Engineer: A tryptophan on a helix lies within the site that this nanobody is modelled to cover on DRN49_00640, an archaeal UPF0147 protein.

The target sequence is: MVEDLSPARGSSLEESSSQSWEEKRDKAVQILEAVANDVGTPRNIRRAAKAAADELFNEKYTPAVRAANAIEMIEEIINDPNMPVFTRTQLWMAISILETIRSMPT

The starting binder is: QVQLVESGGGLVQAGGSLRLSCAASGNLGDIRLTGWYRQTPGSQRELVATILLARDSDAGNTNYVDSVKGRFTISGDNAKNTVYLQMSSLKPEDTAVYYCNLRMIPERTGEIYRYWGQGTQVTVSS

Predicted complex (target, then binder):
């Protein structure tokens, strides 16, 4: 347990700095699940988004490896010509978040 | 093809500020992910910040690594094809060569293209 750090502000302990990747994970998952659940999005893209979101919870790998795997899944379909512009933007937003997780020390 | 040129590095005292620029020449895709990275001798290149820019919008989605959050700001200027890194409250630990990286898809059906600049030195003295 990490209870040694107290910020000077006197607010809650949500500022436990080592856990910020989980907040980033949840943001990325929210985007990916929105894509996966949008019936207007082609099926292959929805499946890739769901797989990438699921990978971020794969406890057999470190967070950095999970992020790398998820990025790879997204990159396999990111250039699909049938992808709506809005969906491509969402997937790039997910990648940009995942890059900060991928770059964590392992 | 796209070329990236970084500028704005230099020598600055701790607590000071610098603004780095990454100017892109060439045809950019509709959606571009630009990242600033830094490297010290003997270490691997590390991510600092990213900005995702869409065509016709300077408002981009930004992300930062924890070590620079609150001190550095990444922003874009689509009219100039330029991405900036405003660095404040600089520390000796920020001393590094700073590189910009661009990822994009030039067409809807193409490969993801990746480009690096040649880097700009930032030196923060105590």
């Amino acid at each position: 347990m990490v209870e040694d750090l107290s910020p000077a502000r006197g607010s809650s302990l949500e500022e436990s700095s080592s856990q910020s990747w989980e907040e980033k994970r949840d943001k990325a998952v929210q985007i990916l699940e929105a894509v996966a659940n949008d019936v207007g999005t082609p099926r292959n893209i929805r499946r890739a988004a769901k797989a990438a979101a699921d990978e971020l919870f794969n406890e057999k790998y470190t967070p950095a490896v999970r992020a790398a795997n998820a990025i790879e899944m997204i990159e396999e379909i990111i250039n699909d010509p049938n992808m709506p512009v809005f969906t491509r933007t969402q997937l790039w937003m997910a990648i940009s978040i995942l890059e900060t997780i991928r770059s964590m020390p392992t | 093809q796209v070329q990236l040129v970084e500028s704005g590095g230099g020598l600055v005292q701790a607590g000071g500020s610098l603004r780095l620029s990454c100017a892109a020449s060439g045809n950019l895709g509709d959606i571009r992910l630009t990242g600033w990275y830094r490297q010290t001798p003997g270490s691997q290149r590390e991510l600092v910040a990213t900005i995702l820019l869409a065509r016709d919008s300077d408002a981009g989605n930004t992300n930062y690594v924890d070590s620079v959050k609150g001190r550095f700001t990444i922003s874009g200027d689509n009219a100039k094809n330029t991405v900036y890194l405003q660095m404040s409250s600089l520390k000796p630990e920020d001393t590094a060569v700073y590189y910009c990286n661009l990822r994009m898809i030039p067409e809807r059906t193409g490969e993801i293209y990746r480009y690096w600049g040649q880097g700009t030195q930032v030196t923060v003295s105590s």

Analyst: Every structure and binding effect here is a prediction, and none is measured. Numbering runs sequentially along each chain, with no antibody scheme. Replacements are always in the binder, and the baseline is the best design so far.

Engineer: In CDR3, R103 forms salt bridges with target E75 and E99, rests against W92 and lies near the like-charged R102. Binder R108 grazes target P81. Does R103N+R108Y disrupt association?

Analyst: Yes, predicted association is severely disrupted, and no reliable pose emerges. Losing both salt bridges is a plausible cause, though the two replacements cannot be separated.

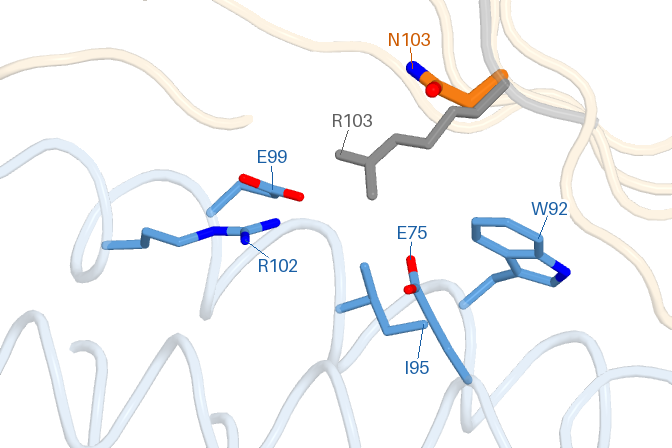
R103N is overlaid on the earlier pose, with the old side chain gray, the new one orange, and target E75, W92, E99 and R102 blue. Here and below, any dashes link polar atoms that lie close in one sampled model; the text counts only contacts that most of the models share.

Engineer: L33 in CDR1 lies against target W92 and S96. Would L33M+R103K, which also changes that bridging arginine, hurt the binder's grip?

Analyst: Yes, it is expected to weaken binding. M33 keeps both contacts, while K103 touches target W92 but forms neither salt bridge. Positive charge alone may be no substitute for arginine's reach and broad guanidinium group.

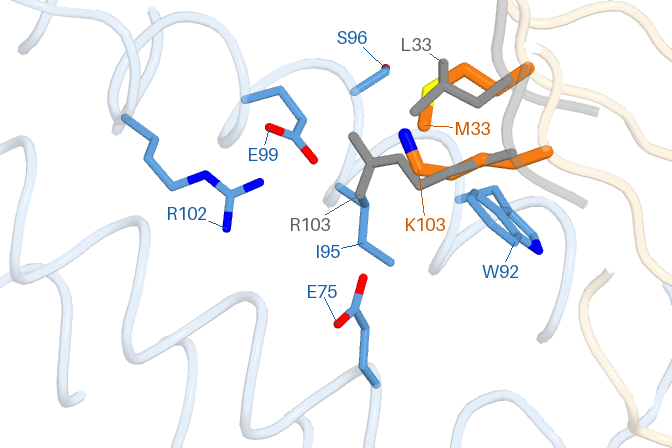
L33M+R103K is shown beside target E75, W92, S96 and E99.

Engineer: I105 in CDR3 contacts target I78, N79 and W92, sharing the tryptophan with binder L33. Is the effect of L33R+I105F on affinity positive, negative or null?

Analyst: Strongly negative in the prediction. There is no dependable pose to inspect, but a charge beside the tryptophan or crowding by phenylalanine could be responsible.

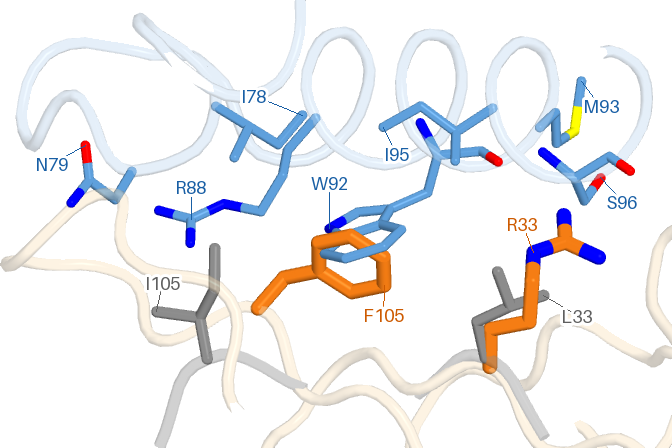
L33R+I105F is overlaid on the earlier pose near target I78, N79, W92 and S96.

Engineer: L33K+R103M changes two residues that touch target W92. How does this candidate bind compared with the baseline?

Analyst: It is predicted to bind far more weakly, and its placement is uncertain. Methionine cannot form the arginine's salt bridges, and lysine brings charge to a hydrophobic contact, so both may contribute.

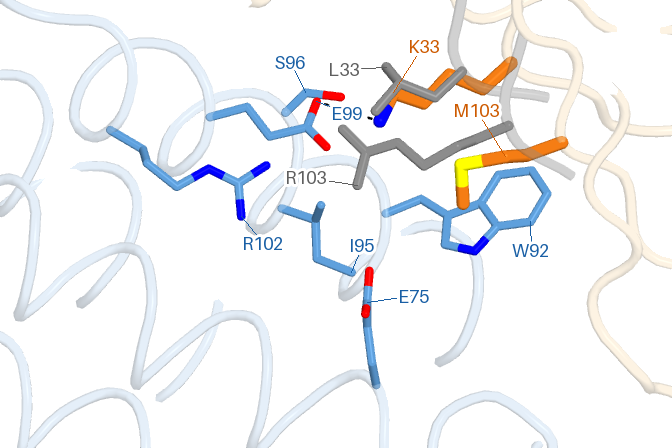
L33K+R103M is shown with target E75, W92, S96 and E99.

Engineer: I105V+R108K shortens the isoleucine against target I78, N79 and W92 and swaps the arginine near P81. Does it disrupt association?

Analyst: No, predicted association improves, and this becomes the baseline. V105 keeps target I78 and N79 but leaves W92, K108 has no steady partner, and binder L47 loses its packing against target S103. These contacts do not explain the gain, and neither replacement can take sole credit.

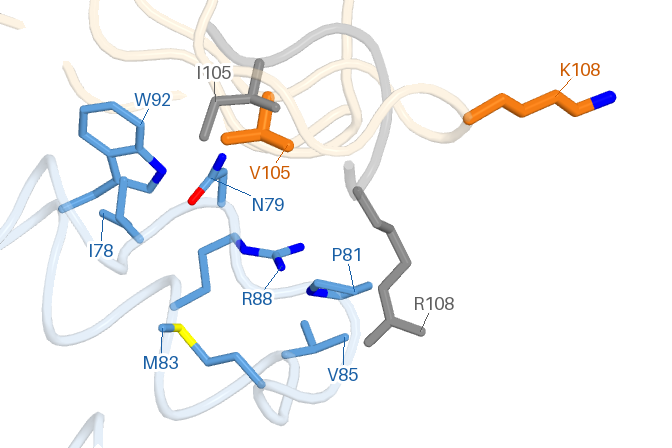
I105V+R108K is shown near target I78, N79, P81 and W92.

Engineer: M104 in CDR3 only brushes target W92. Would M104I hurt the grip?

Analyst: Yes, modelled binding weakens, so methionine stays. I104 makes no lasting target contact, while binder V105 now touches target W92. Branching close to the backbone may shift the loop unfavorably.

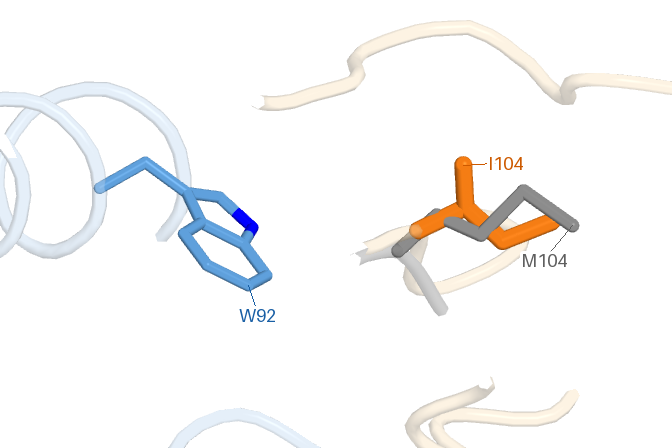
M104I is shown beside target W92.

Engineer: I31 in CDR1 sits against target T89 and W92. Is the effect of I31Q on affinity positive, negative or null?

Analyst: Positive, by the prediction, and it is carried forward. Q31 lies against target R88 and W92 and hydrogen bonds to T89, W92 and the V85 backbone. Binder L33 also reaches target I95, and binder T50 gains a hydrogen bond to target S96. The amide probably helps by satisfying polar groups that isoleucine cannot.

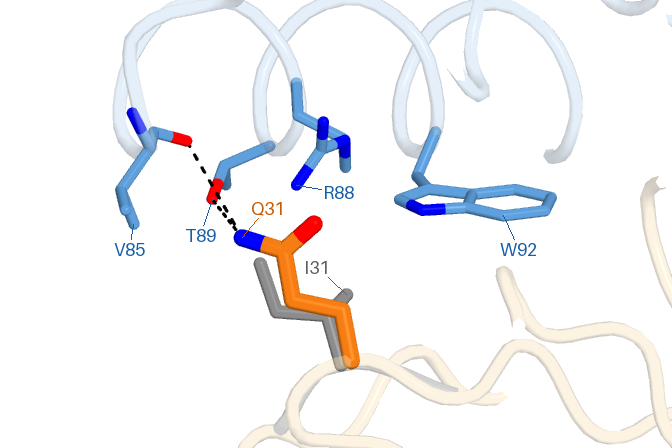
I31Q is shown among target V85, R88, T89 and W92.

Engineer: L33 now touches target W92, I95 and S96, while I112 in CDR3 touches target E75 and W92. How does L33G+I112E compare with the baseline?

Analyst: Computed binding is much weaker, with no trustworthy pose. Glycine removes a hydrophobic side chain, and glutamate may repel target E75. Either could account for the loss.

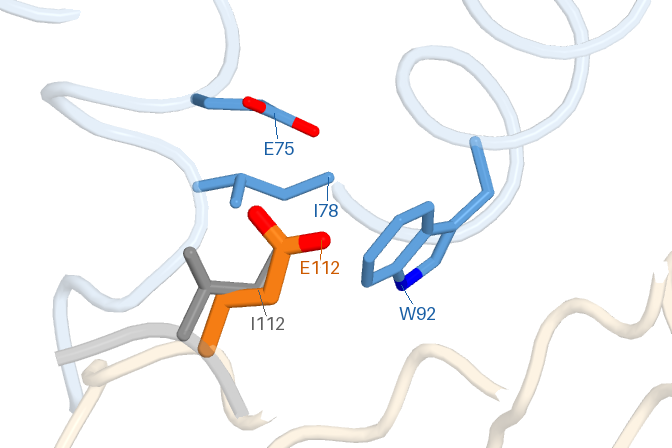
I112E is overlaid on the earlier pose beside target E75, I78 and W92.

Engineer: L52 in CDR2 leans on target W92, and R114 in CDR3 forms a salt bridge with target E75. Does L52I+R114P disrupt association?

Analyst: Yes, predicted association suffers. I52 keeps target W92 and adds M93, but P114 loses the salt bridge. New contacts appear at target S96 and T100, while binder Q31 loses its hydrogen bonds to target V85 and W92, and binder L33 leaves target I95. The lost charge pair and the disturbed CDR1 may outweigh the additions.

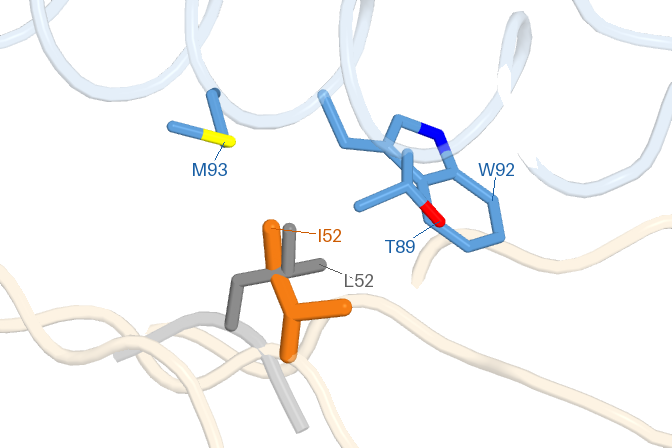
L52I is shown with target T89, W92 and M93.

Engineer: In the baseline, Q31 still hydrogen bonds to target V85, T89 and W92, and I112 meets target E75 and W92. Would Q31E+I112L hurt the grip?

Analyst: No, it is predicted to improve it, making this the baseline. E31 touches target T89 and W92, keeping only the hydrogen bond to T89. L112 adds target I78 to the earlier contacts. Leucine may fit better, or glutamate may benefit from nearby target R88, although no salt bridge appears.

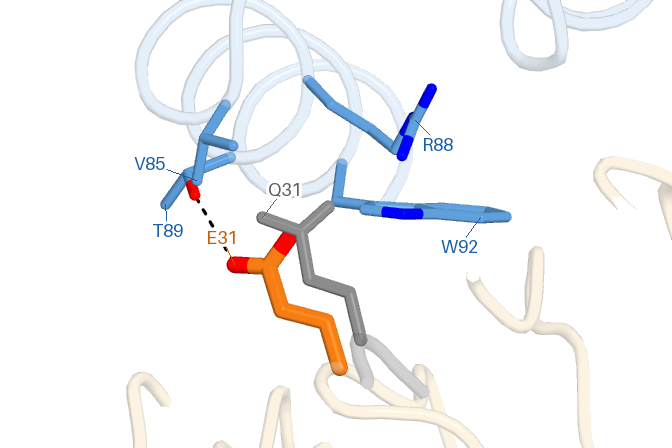
Q31E is shown among target V85, R88, T89 and W92.

Engineer: M104 skims target W92, and R114 pairs with target E75. Is the effect of M104Q+R114K on affinity positive, negative or null?

Analyst: About null as computed, so the baseline stands. Q104 still skims the tryptophan and K114 keeps the salt bridge, which probably explains why little changes.

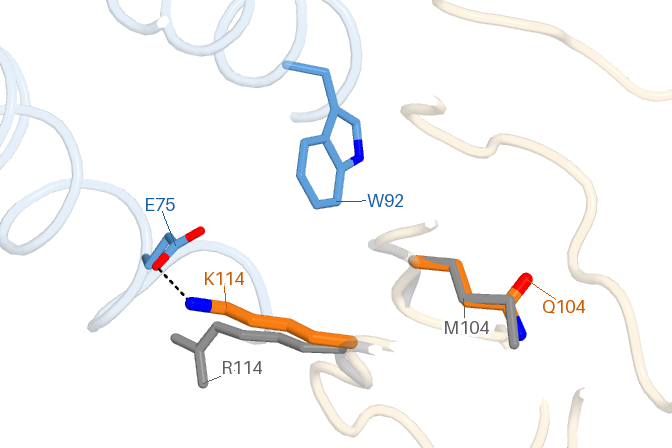
M104Q+R114K is shown with target E75 and W92.

Engineer: L33 rests on target W92 and I95, while E107 in CDR3 just reaches target V85. How does L33A+E107F bind relative to the baseline?

Analyst: Far more weakly, the prediction says, and without a settled pose. Alanine may be too small to fill leucine's space, though the new phenylalanine could also be at fault.

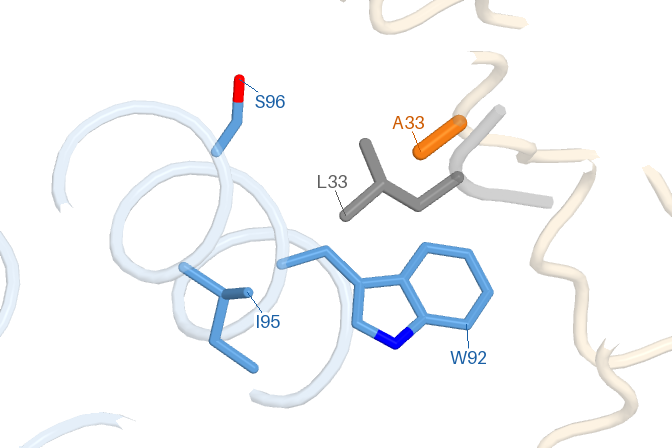
L33A is shown beside target W92, I95 and S96.

Engineer: L52M+R114Y changes the CDR2 leucine on target W92 and an arginine paired with target E75. Does it disrupt association?

Analyst: Yes, modelled association drops sharply. M52 still contacts the tryptophan, but Y114 hardly reaches target E75, and binder K69 comes near the like-charged target K24. Losing the salt bridge probably contributes, as it may with proline, though position 52 changes in both candidates.

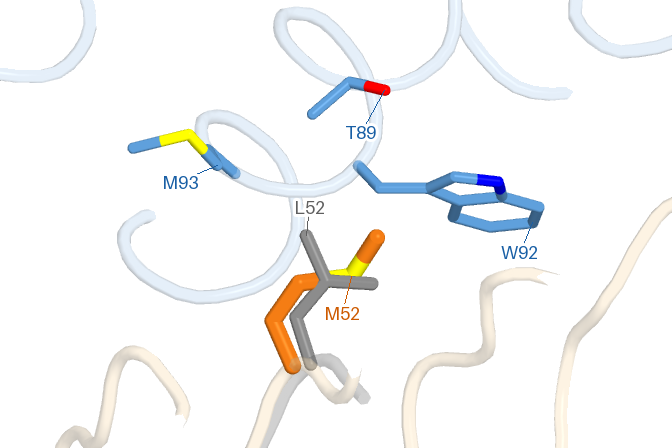
L52M is shown near target T89, W92 and M93.

Engineer: Would R114K alone, at that salt bridge to target E75, hurt the grip?

Analyst: No, binding is expected to hold about steady, and the baseline keeps arginine. Lysine preserves the bridge, suggesting that either positive side chain serves here. It also implies that M104Q is roughly neutral.

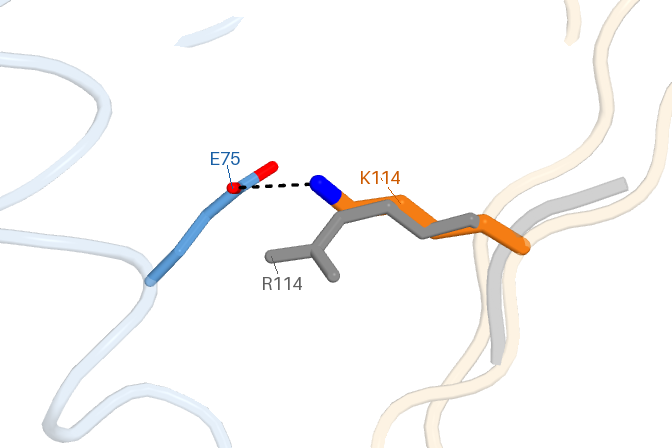
R114K is shown beside target E75.

Engineer: T50 in CDR2 hydrogen bonds to target S96, and L112 nestles against target E75, I78 and W92. Is the effect of T50L+L112K on affinity positive, negative or null?

Analyst: The predicted effect is negative. L50 touches target S96 and E99 without the hydrogen bond, and K112 has no stable contact, with binder Y113 taking over the vacated patch. Binder Y37 and G110 lose their hydrogen bonds to target E99 and N79 respectively, and binder V105 leaves target I78. Each replacement may be mismatched in polarity to its surroundings.

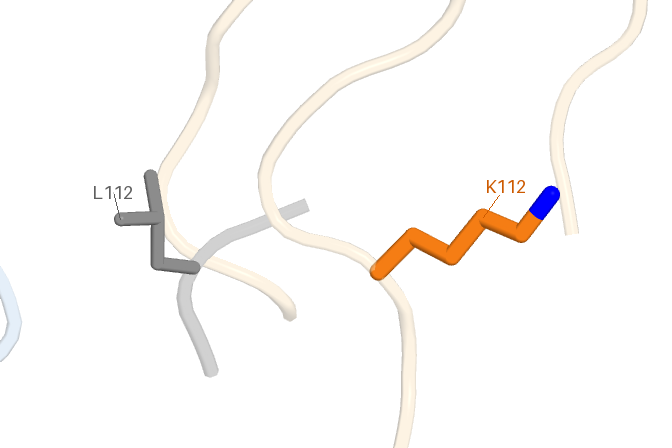
L112K is shown with the old binder overlaid on the new pose and no target residue close enough to draw.

Engineer: How does L33R alone, replacing the leucine against target W92 and I95, compare with the baseline?

Analyst: It is predicted to bind much more weakly, with no convincing pose. A long, charged side chain seems ill suited to this hydrophobic contact. Since L33R does such damage alone, the earlier L33R+I105F result says little about phenylalanine.

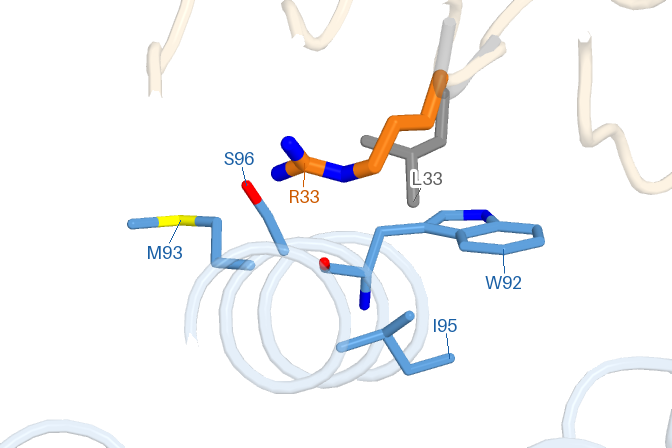
L33R is overlaid on the earlier pose near target W92, M93, I95 and S96.

Engineer: Which design comes out best overall?

Analyst: The one carrying I31E+I105V+R108K+I112L relative to the start. Its predicted binding is far better than the starting design's, and its interface is modelled with confidence.

Its sequence is: QVQLVESGGGLVQAGGSLRLSCAASGNLGDERLTGWYRQTPGSQRELVATILLARDSDAGNTNYVDSVKGRFTISGDNAKNTVYLQMSSLKPEDTAVYYCNLRMVPEKTGELYRYWGQGTQVTVSS

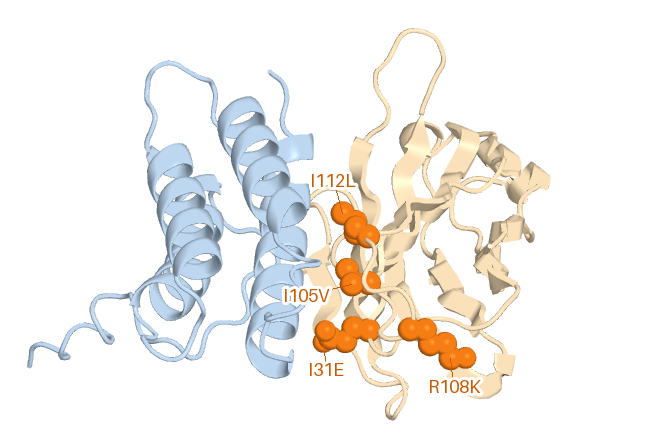
The whole final complex is shown with the target pale blue, the binder pale orange and the side chains that differ from the start as orange spheres.

Engineer: What does this target want from a binder?

Analyst: The predictions favor hydrophobic side chains around target W92, supplied by binder L33, L52 and L112, with V105 against target I78 and N79. Binder position 31 does better with a polar residue, glutamine or glutamate, that hydrogen bonds to target T89. The support for binder E31, V105 and L112 comes only from paired replacements.

The target's acidic residues favor positive partners: arginine at binder position 103, spanning target E75 and E99, and arginine or lysine at 114 for E75. Binder Y37, T50, N63 and G110 add hydrogen bonds, and binder D66 pairs with target K24, though none is tested alone.

The predictions argue most directly against arginine at binder position 33 and isoleucine at 104. Paired replacements also caution against lysine or very small residues at 33, charge at 112, leucine at 50, and anything that gives up the salt bridges from 103 or 114.